Client: My target is a bacterial acylphosphatase, and the site spans helices and neighbouring loops. The binder is an antibody Fv, numbered sequentially along each chain.

Target: MARRTRNRSEIIARRFVSRQQPTRTQPFVERWRWIIQGQVQGVGFRASCSRRALDMGLKGWVRNLQDGSVEVQAEGPPIALAELRAWCEKGPLGAQVKRVKPCQMPVRGDDWFEVRY

Starting binder: VH: EVQLLESGGGLVRPGGSLRLSCAASEFTVSSYNMVWVRQAPGKGLEWVSAIFRYGGQTYYADSVKSRFTISRDNSKNTLYLQMNSLRAEDTAVYYCARGFNGDEEDDELWGRGTLVTVSS VL: QSVLTQPPSVSAAPGQKVAVSCSGSSSKFEDSFVSWYQQLPGTAPKLLIYDNNKRPSGIPDRFSGSKSGTSATLGITGLQTGDEADYYCGTIIGKPTRYVFGGGTRLTVL

Predicted starting complex, target first:
């Protein structure tokens, strides 16, 4: 299961980070905000997203927005971010994701991934 | 056979060092989050350290921070725990585990453990 | 941060049922995902329940997990003498990020 998803994410990460080695002496960290649009609230998106982000070692948050979208802010290695974004394009069972709007953000140094209400 | 095998345990004096190894068979160590968990004689399980598959981020329990270093060598498909400045309280069976606290049923795998004894 | 609290022991007769609790002291425990482990004497821990309430293949359906609020519960029905073991809950918590186990619960089957 995870291997199938990892293979796809590794390919995407290589496109974004040409010639970057995962064994660098100091990990490269980015932060992104993704606005997830569609039928994405009330379907377990926040819980599932936080579960996957924690497994991937990502920090930040996920929260519902008043317009019916979900905001995800994630911080960590580019290959992990690519994997979480790929998951966000589908969401959990019951979600209907129409669009993911990306915006790169300044790194904040978060030390946890949380659900915000 | 998919398995993990720990080695490198033994008797060491306080202040000494040991390096534990955890050899993986039939899967790639860097494809999983990997952890060390220890159990002192007659006591419960205590998490020691983790290394995450993405980016190799490392985490340590407060009790071992700055003294222990988790690492992996992808060419040898092996996880390591370098233990320095050992104390009597570090005496335990040390387990390595793959995929700990994951969301998939077949990701988690434990080794058999290796005993570390810190004694004068 | 939160400490996972388990009762030190529980007991019941063969064929009966038992529940093992695991309590977190932080409101953030509500968002965590709990695993349960069985440790038979002299063996490595074995996963019983993952992701709060999911059972791996090969684990009988008489083992179950649930989580509500600040508490998680492992349920065991139809107790057998082979169920006599130590049981641990475990999870990942933040601030700082770390893995934690409960203190363990010794199950005695009388």
């Amino acid at each position: 299961m995870a291997r199938r998803t990892r293979n796809r994410s590794e390919i995407i990460a290589r496109r974004f980070v040409s010639r970057q080695q995962p064994t660098r002496t100091q990990p490269f960290v980015e932060r992104w905000r993704w606005i997830i649009q569609g039928q994405v609230q009330g379907v377990g998106f926040r819980a599932s997203c936080s579960r996957r982000a924690l497994d991937m070692g990502l920090k930040g948050w996920v929260r519902n927005l008043q317009d019916g979208s979900v905001e995800v802010q994630a911080e960590g290695p580019p290959i992990a971010l690519a994997e979480l974004r790929a998951w966000c394009e589908k969401g959990p069972l019951g979600a209907q994701v129409k669009r993911v709007k990306p915006c790169q953000m300044p790194v904040r140094g978060d030390d946890w991934f949380e659900v915000r209400y | 056979e998919v398995q993990l095998l720990e080695s490198g345990g033994g008797l060491v004096r306080p202040g000494g060092s040991l390096r534990l190894s955890c050899a993986a068979s039939e899967f790639t160590v860097s494809s999983y989050n990997m952890v060390w968990v220890r159990q002192a004689p007659g006591k419960g399980l205590e998490w020691v350290s983790a290394i995450f598959r993405y980016g190799g981020q490392t985490y340590y329990a407060d009790s071992v921070k700055s003294r222990f270093t988790i690492s992996r060598d992808n060419s040898k498909n092996t996880l390591y725990l370098q233990m320095n400045s050992l104390r009597a309280e570090d005496t335990a069976v040390y387990y390595c585990a793959r995929g700990f606290n994951g969301d998939e049923e077949d990701d988690e795998l434990w080794g058999r453990g290796t005993l570390v004894t810190v004694s004068s | 941060q939160s400490v996972l609290t388990q009762p030190p022991s529980v007991s019941a007769a063969p064929g009966q049922k038992v529940a093992v609790s695991c309590s977190g002291s932080s409101s953030k425990f509500e968002d965590s995902f709990v695993s349960w482990y069985q440790q038979l004497p002299g063996t490595a821990p074995k996963l019983l329940i993952y992701d709060n309430n999911k059972r791996p293949s090969g684990i009988p359906d008489r083992f179950s997990g649930s989580k509500s609020g600040t508490s998680a519960t492992l349920g065991i029905t139809g107790l057998q003498t082979g169920d006599e073991a130590d049981y641990y809950c475990g999870t990942i918590i933040g601030k700082p990020t770390r893995y934690v186990f409960g203190g363990g619960t010794r199950l005695t089957v009388l």

Consultant: Structures and outcomes here are model predictions, so experiments might show something different. Each variant is compared with the parent, the best design so far.

Client: What about heavy-chain Phe27 to Tyr with light-chain Asp51 to Arg?

Consultant: That is predicted to be strongly deleterious, with no reliable pose. Heavy-chain Phe27 has no steady contact, but light-chain Asp51 forms a salt bridge with target Arg51. Reversing its charge plausibly turns attraction into repulsion.

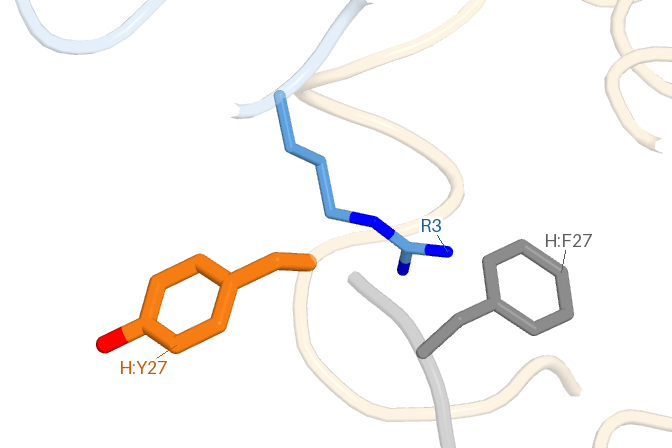
Heavy-chain Phe27 to Tyr near target Arg3, overlaid on the parent's pose, with the old side chain gray, the new orange and the target blue. Only one of the repeated predictions is pictured each time, with dashes for its possible hydrogen bonds; the text follows the consensus of the predictions, so the two can differ.

Client: And heavy-chain Glu104 to Ile with light-chain Asp51 to Glu?

Consultant: This variant is less likely to bind, by the model. The longer light-chain acid pairs with target Arg52 instead of Arg51, while heavy-chain 104, previously free, only grazes the target. The binder shifts, bringing heavy-chain Asp103 near target Asp55, where like charges may repel.

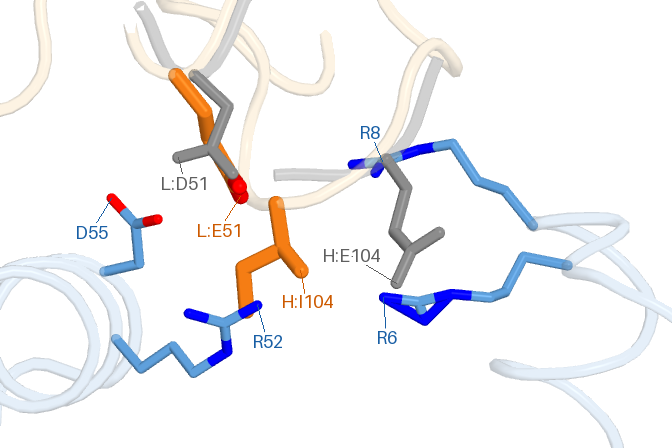
Light-chain Asp51 to Glu and heavy-chain Glu104 to Ile, with target Arg8, Arg52 and Asp55.

Client: How about heavy-chain Glu104 to Asp with light-chain Phe33 to Leu?

Consultant: The pair is predicted to be beneficial and becomes the parent. In CDR-L1, phenylalanine rests against target Arg51, whereas leucine also reaches Ala47 and Ser48. The new aspartate merely brushes target Arg4. As the pose shifts, two heavy-chain backbone hydrogen bonds to target Arg51 disappear, and light-chain Ile92 settles against target Arg51 and Leu54. The smaller leucine may fit this helix better, though neither replacement is isolated.

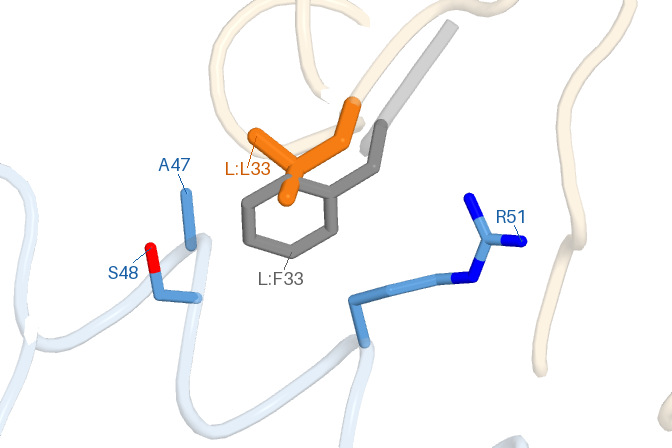
Light-chain Phe33 to Leu, with target Ala47, Ser48 and Arg51.

Client: What of heavy-chain Asp103 to Gln and Asp104 to Tyr?

Consultant: By the model, that variant is far less likely to bind, and its placement is uncertain. In the parent, heavy-chain Asp103 forms a salt bridge with target Arg52 and a hydrogen bond with Trp87, while its neighbour hardly engages. Removing both CDR-H3 acids probably leaves this loop without a partner for that arginine.

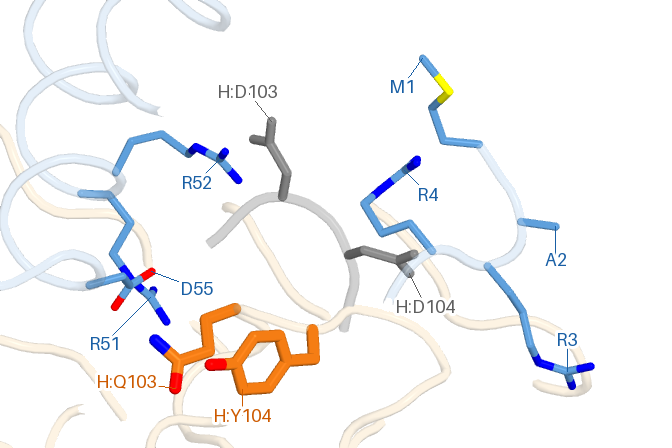
Heavy-chain Asp103 to Gln and Asp104 to Tyr, overlaid near target Arg4, Arg52 and Asp55.

Client: And heavy-chain Asp104 back to Glu, with light-chain Lys95 to Arg?

Consultant: This one is more likely to bind, by the model, and both replacements carry forward. Arginine keeps lysine's packing against target Trp112 and salt bridge to Glu114; the restored glutamate has no steady contact. The gain may come from new hydrogen bonds nearby: light-chain Gly94 to target Phe113, backbone to backbone, and light-chain Thr97 to target Lys59.

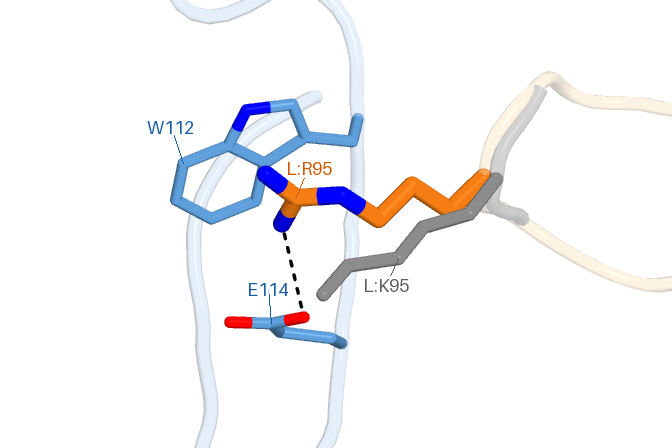
Light-chain Lys95 to Arg, with target Trp112 and Glu114.

Client: What happens with heavy-chain Phe52 to Leu and light-chain Leu33 to Phe?

Consultant: Together they are predicted to be strongly deleterious. The CDR-H2 ring lies against target Asp55 and Gly57, which leucine scarcely reaches. Light-chain Phe33 retains the packing at its position but lacks the backbone hydrogen bond to target Arg51. The pose also moves, drawing light-chain Ile92 off target Arg51 and Leu54.

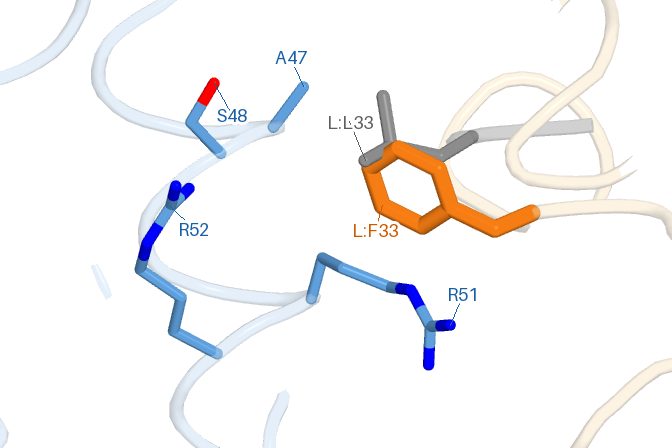
Light-chain Leu33 to Phe, with target Ala47, Ser48, Arg51 and Arg52.

Client: How about light-chain Lys28 to Gly and Arg95 to Ile?

Consultant: The model makes this variant far less likely to bind and finds no dependable pose. The lysine only skims the target, but the arginine meets target Trp112 and Glu114. Losing two positive charges near that glutamate is a plausible cause.

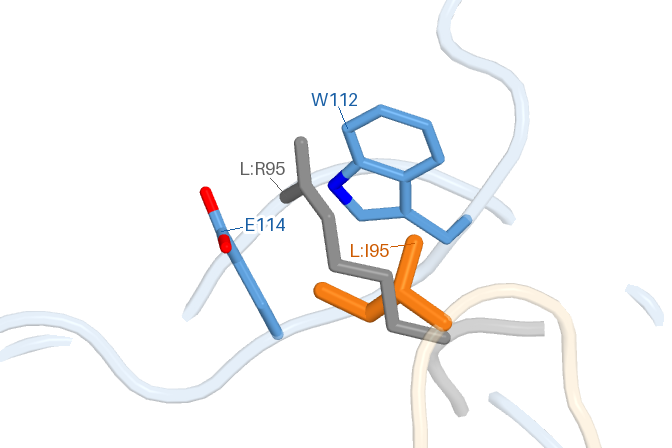
Light-chain Arg95 to Ile, with target Trp112 and Glu114.

Client: And heavy-chain Gly102 to Phe with light-chain Leu33 to Phe?

Consultant: A strongly deleterious effect is predicted. The glycine only grazes target Arg52; both new rings lean on target Arg51. Light-chain 33 loses its contact with target Ala47 and its backbone hydrogen bond, and the shifted pose puts heavy-chain Asp103 near target Asp55. The added bulk may displace the binder.

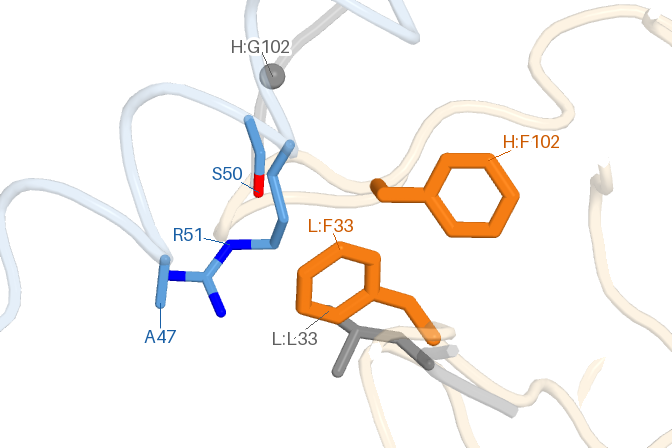
Light-chain Leu33 to Phe and heavy-chain Gly102 to Phe, with target Ala47, Ser50 and Arg51.

Client: What about heavy-chain Phe52 to Leu and Tyr59 to Glu?

Consultant: That variant is much less likely to bind, by the model. Leucine again loosens the packing against target Asp55 and Gly57. Glutamate might seem suited to target Lys59, yet it loses tyrosine's hydrogen bond there and makes no steady contact, perhaps because it is too short. Light-chain Thr97 also releases that lysine as the binder moves.

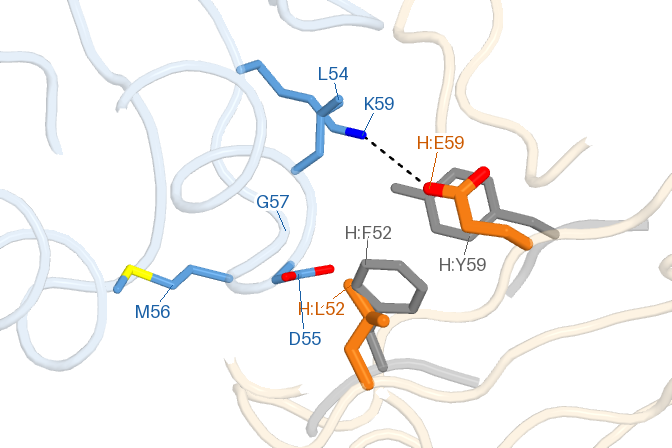
Heavy-chain Phe52 to Leu and Tyr59 to Glu, with target Asp55, Gly57 and Lys59.

Client: And heavy-chain Tyr59 to Phe with light-chain Gly94 to Phe?

Consultant: These replacements are predicted to be highly deleterious, leaving no trustworthy pose. The first removes the hydroxyl that bonds to target Lys59. The second adds bulk where CDR-L3 meets the backbone of target Phe113. Either could be responsible.

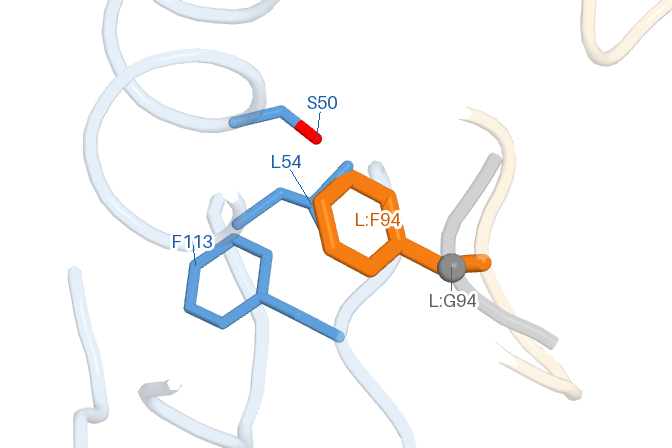
Light-chain Gly94 to Phe, overlaid near target Ser50, Leu54 and Phe113.

Client: How do heavy-chain Gly55 to Arg and light-chain Leu33 to Asp fare?

Consultant: Binding is far less likely, by the model, and the complex is poorly defined. Despite nearby target arginines, aspartate may substitute badly for leucine's nonpolar packing against target Ala47 and Arg51. The new arginine could also crowd target Pro77, which glycine just brushes.

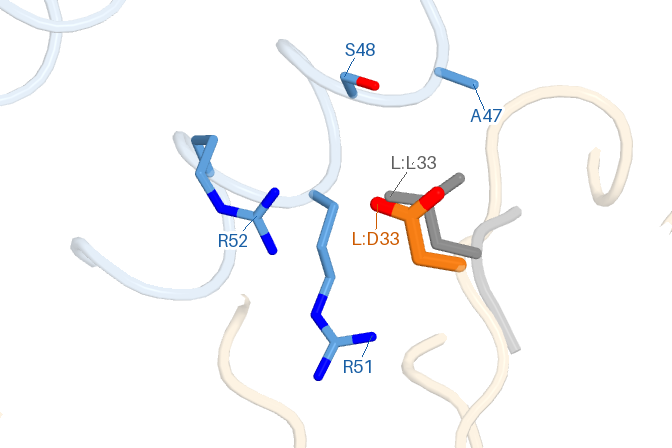
Light-chain Leu33 to Asp, overlaid near target Ala47, Arg51 and Arg52.

Client: What of heavy-chain Phe100 to Arg with light-chain Thr97 to Ser?

Consultant: The prediction is strongly deleterious, without a settled pose. The phenylalanine lightly touches target Arg51 and Asp55, so arginine could meet either repulsion or attraction. Serine could in principle keep threonine's hydrogen bond to target Lys59. The contacts leave this result unexplained.

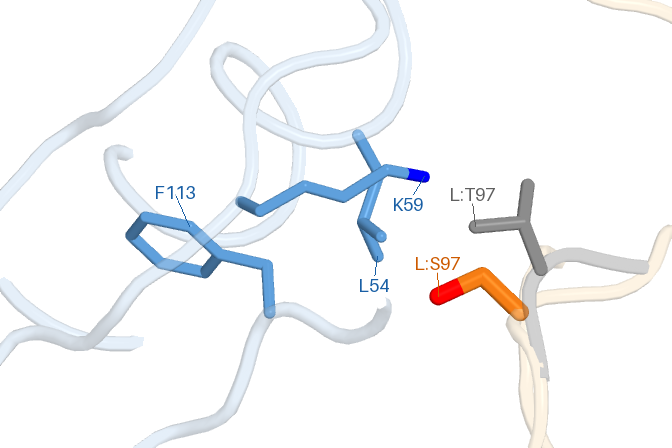
Light-chain Thr97 to Ser, overlaid near target Leu54, Lys59 and Phe113.

Client: And heavy-chain Tyr54 to Val and Asp103 to Asn?

Consultant: This pair is predicted to be beneficial and is kept. Tyrosine lies against target Met56, Ile79, Ala80 and Glu83; compact valine sits on the nonpolar patch of Pro77, Ile79 and Ala80. Asparagine gives up the salt bridge to target Arg52, but heavy-chain Glu104 takes it over, and heavy-chain Phe100 gains packing against target Met56. That handover may explain why losing this acid is tolerated here, unlike losing both.

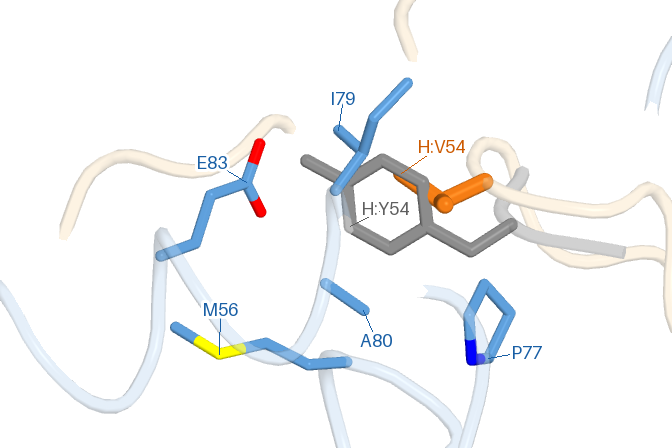
Heavy-chain Tyr54 to Val, with target Met56, Pro77, Ile79, Ala80 and Glu83.

Client: What about light-chain Gly94 to Asp and Pro96 to Leu?

Consultant: By the model, this variant is far less likely to bind and cannot be placed reliably. Aspartate may disturb glycine's backbone bond to target Phe113. The proline hardly contacts target Asp111, but could help shape the loop.

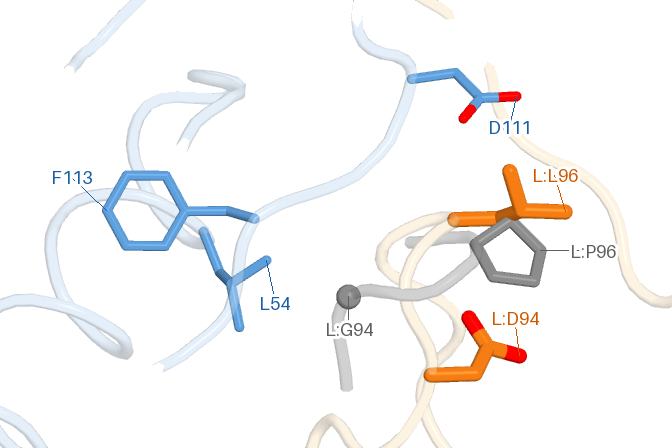
Light-chain Gly94 to Asp and Pro96 to Leu, overlaid near target Leu54, Asp111 and Phe113.

Client: Which design is best overall?

Consultant: The one carrying heavy-chain Tyr54 to Val and Asp103 to Asn, with light-chain Phe33 to Leu and Lys95 to Arg. By the model, it is far more likely to bind than the start, and its interface is confidently predicted.

Sequence: VH: EVQLLESGGGLVRPGGSLRLSCAASEFTVSSYNMVWVRQAPGKGLEWVSAIFRVGGQTYYADSVKSRFTISRDNSKNTLYLQMNSLRAEDTAVYYCARGFNGNEEDDELWGRGTLVTVSS VL: QSVLTQPPSVSAAPGQKVAVSCSGSSSKFEDSLVSWYQQLPGTAPKLLIYDNNKRPSGIPDRFSGSKSGTSATLGITGLQTGDEADYYCGTIIGRPTRYVFGGGTRLTVL

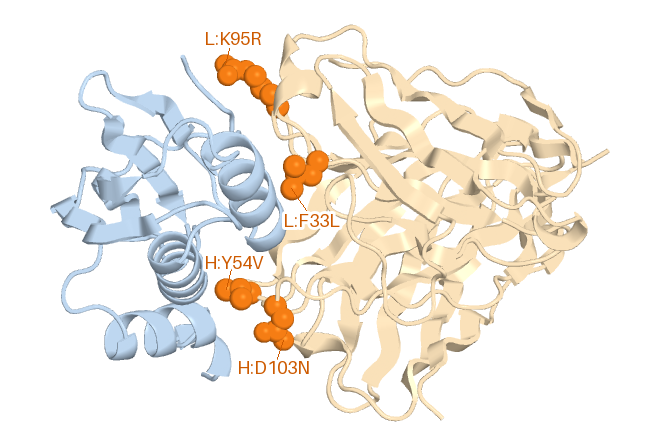
The final complex, with the target pale blue, the binder pale orange and changed side chains as orange spheres.

Client: So what does this target want from a binder?

Consultant: The replacements come in pairs, so individual preferences are inferences. On the heavy chain, the predictions favor aromatic Phe52 against target Asp55 through Gly57, compact Val54 on the nonpolar patch, Tyr59's hydroxyl toward target Lys59, and an acid at 103 or 104 for target Arg52.

On the light chain, they favor Leu33 and Ile92 against the helix bearing target Arg51, Asp51 facing target Arg52, glycine at 94 beside target Phe113, a positive charge at 95 for target Glu114, and Thr97 toward target Lys59.

They argue against removing both acids at heavy-chain 103 and 104, shrinking heavy-chain 52, enlarging light-chain 94, reversing the charge at light-chain 51, or putting a ring or an acid at light-chain 33.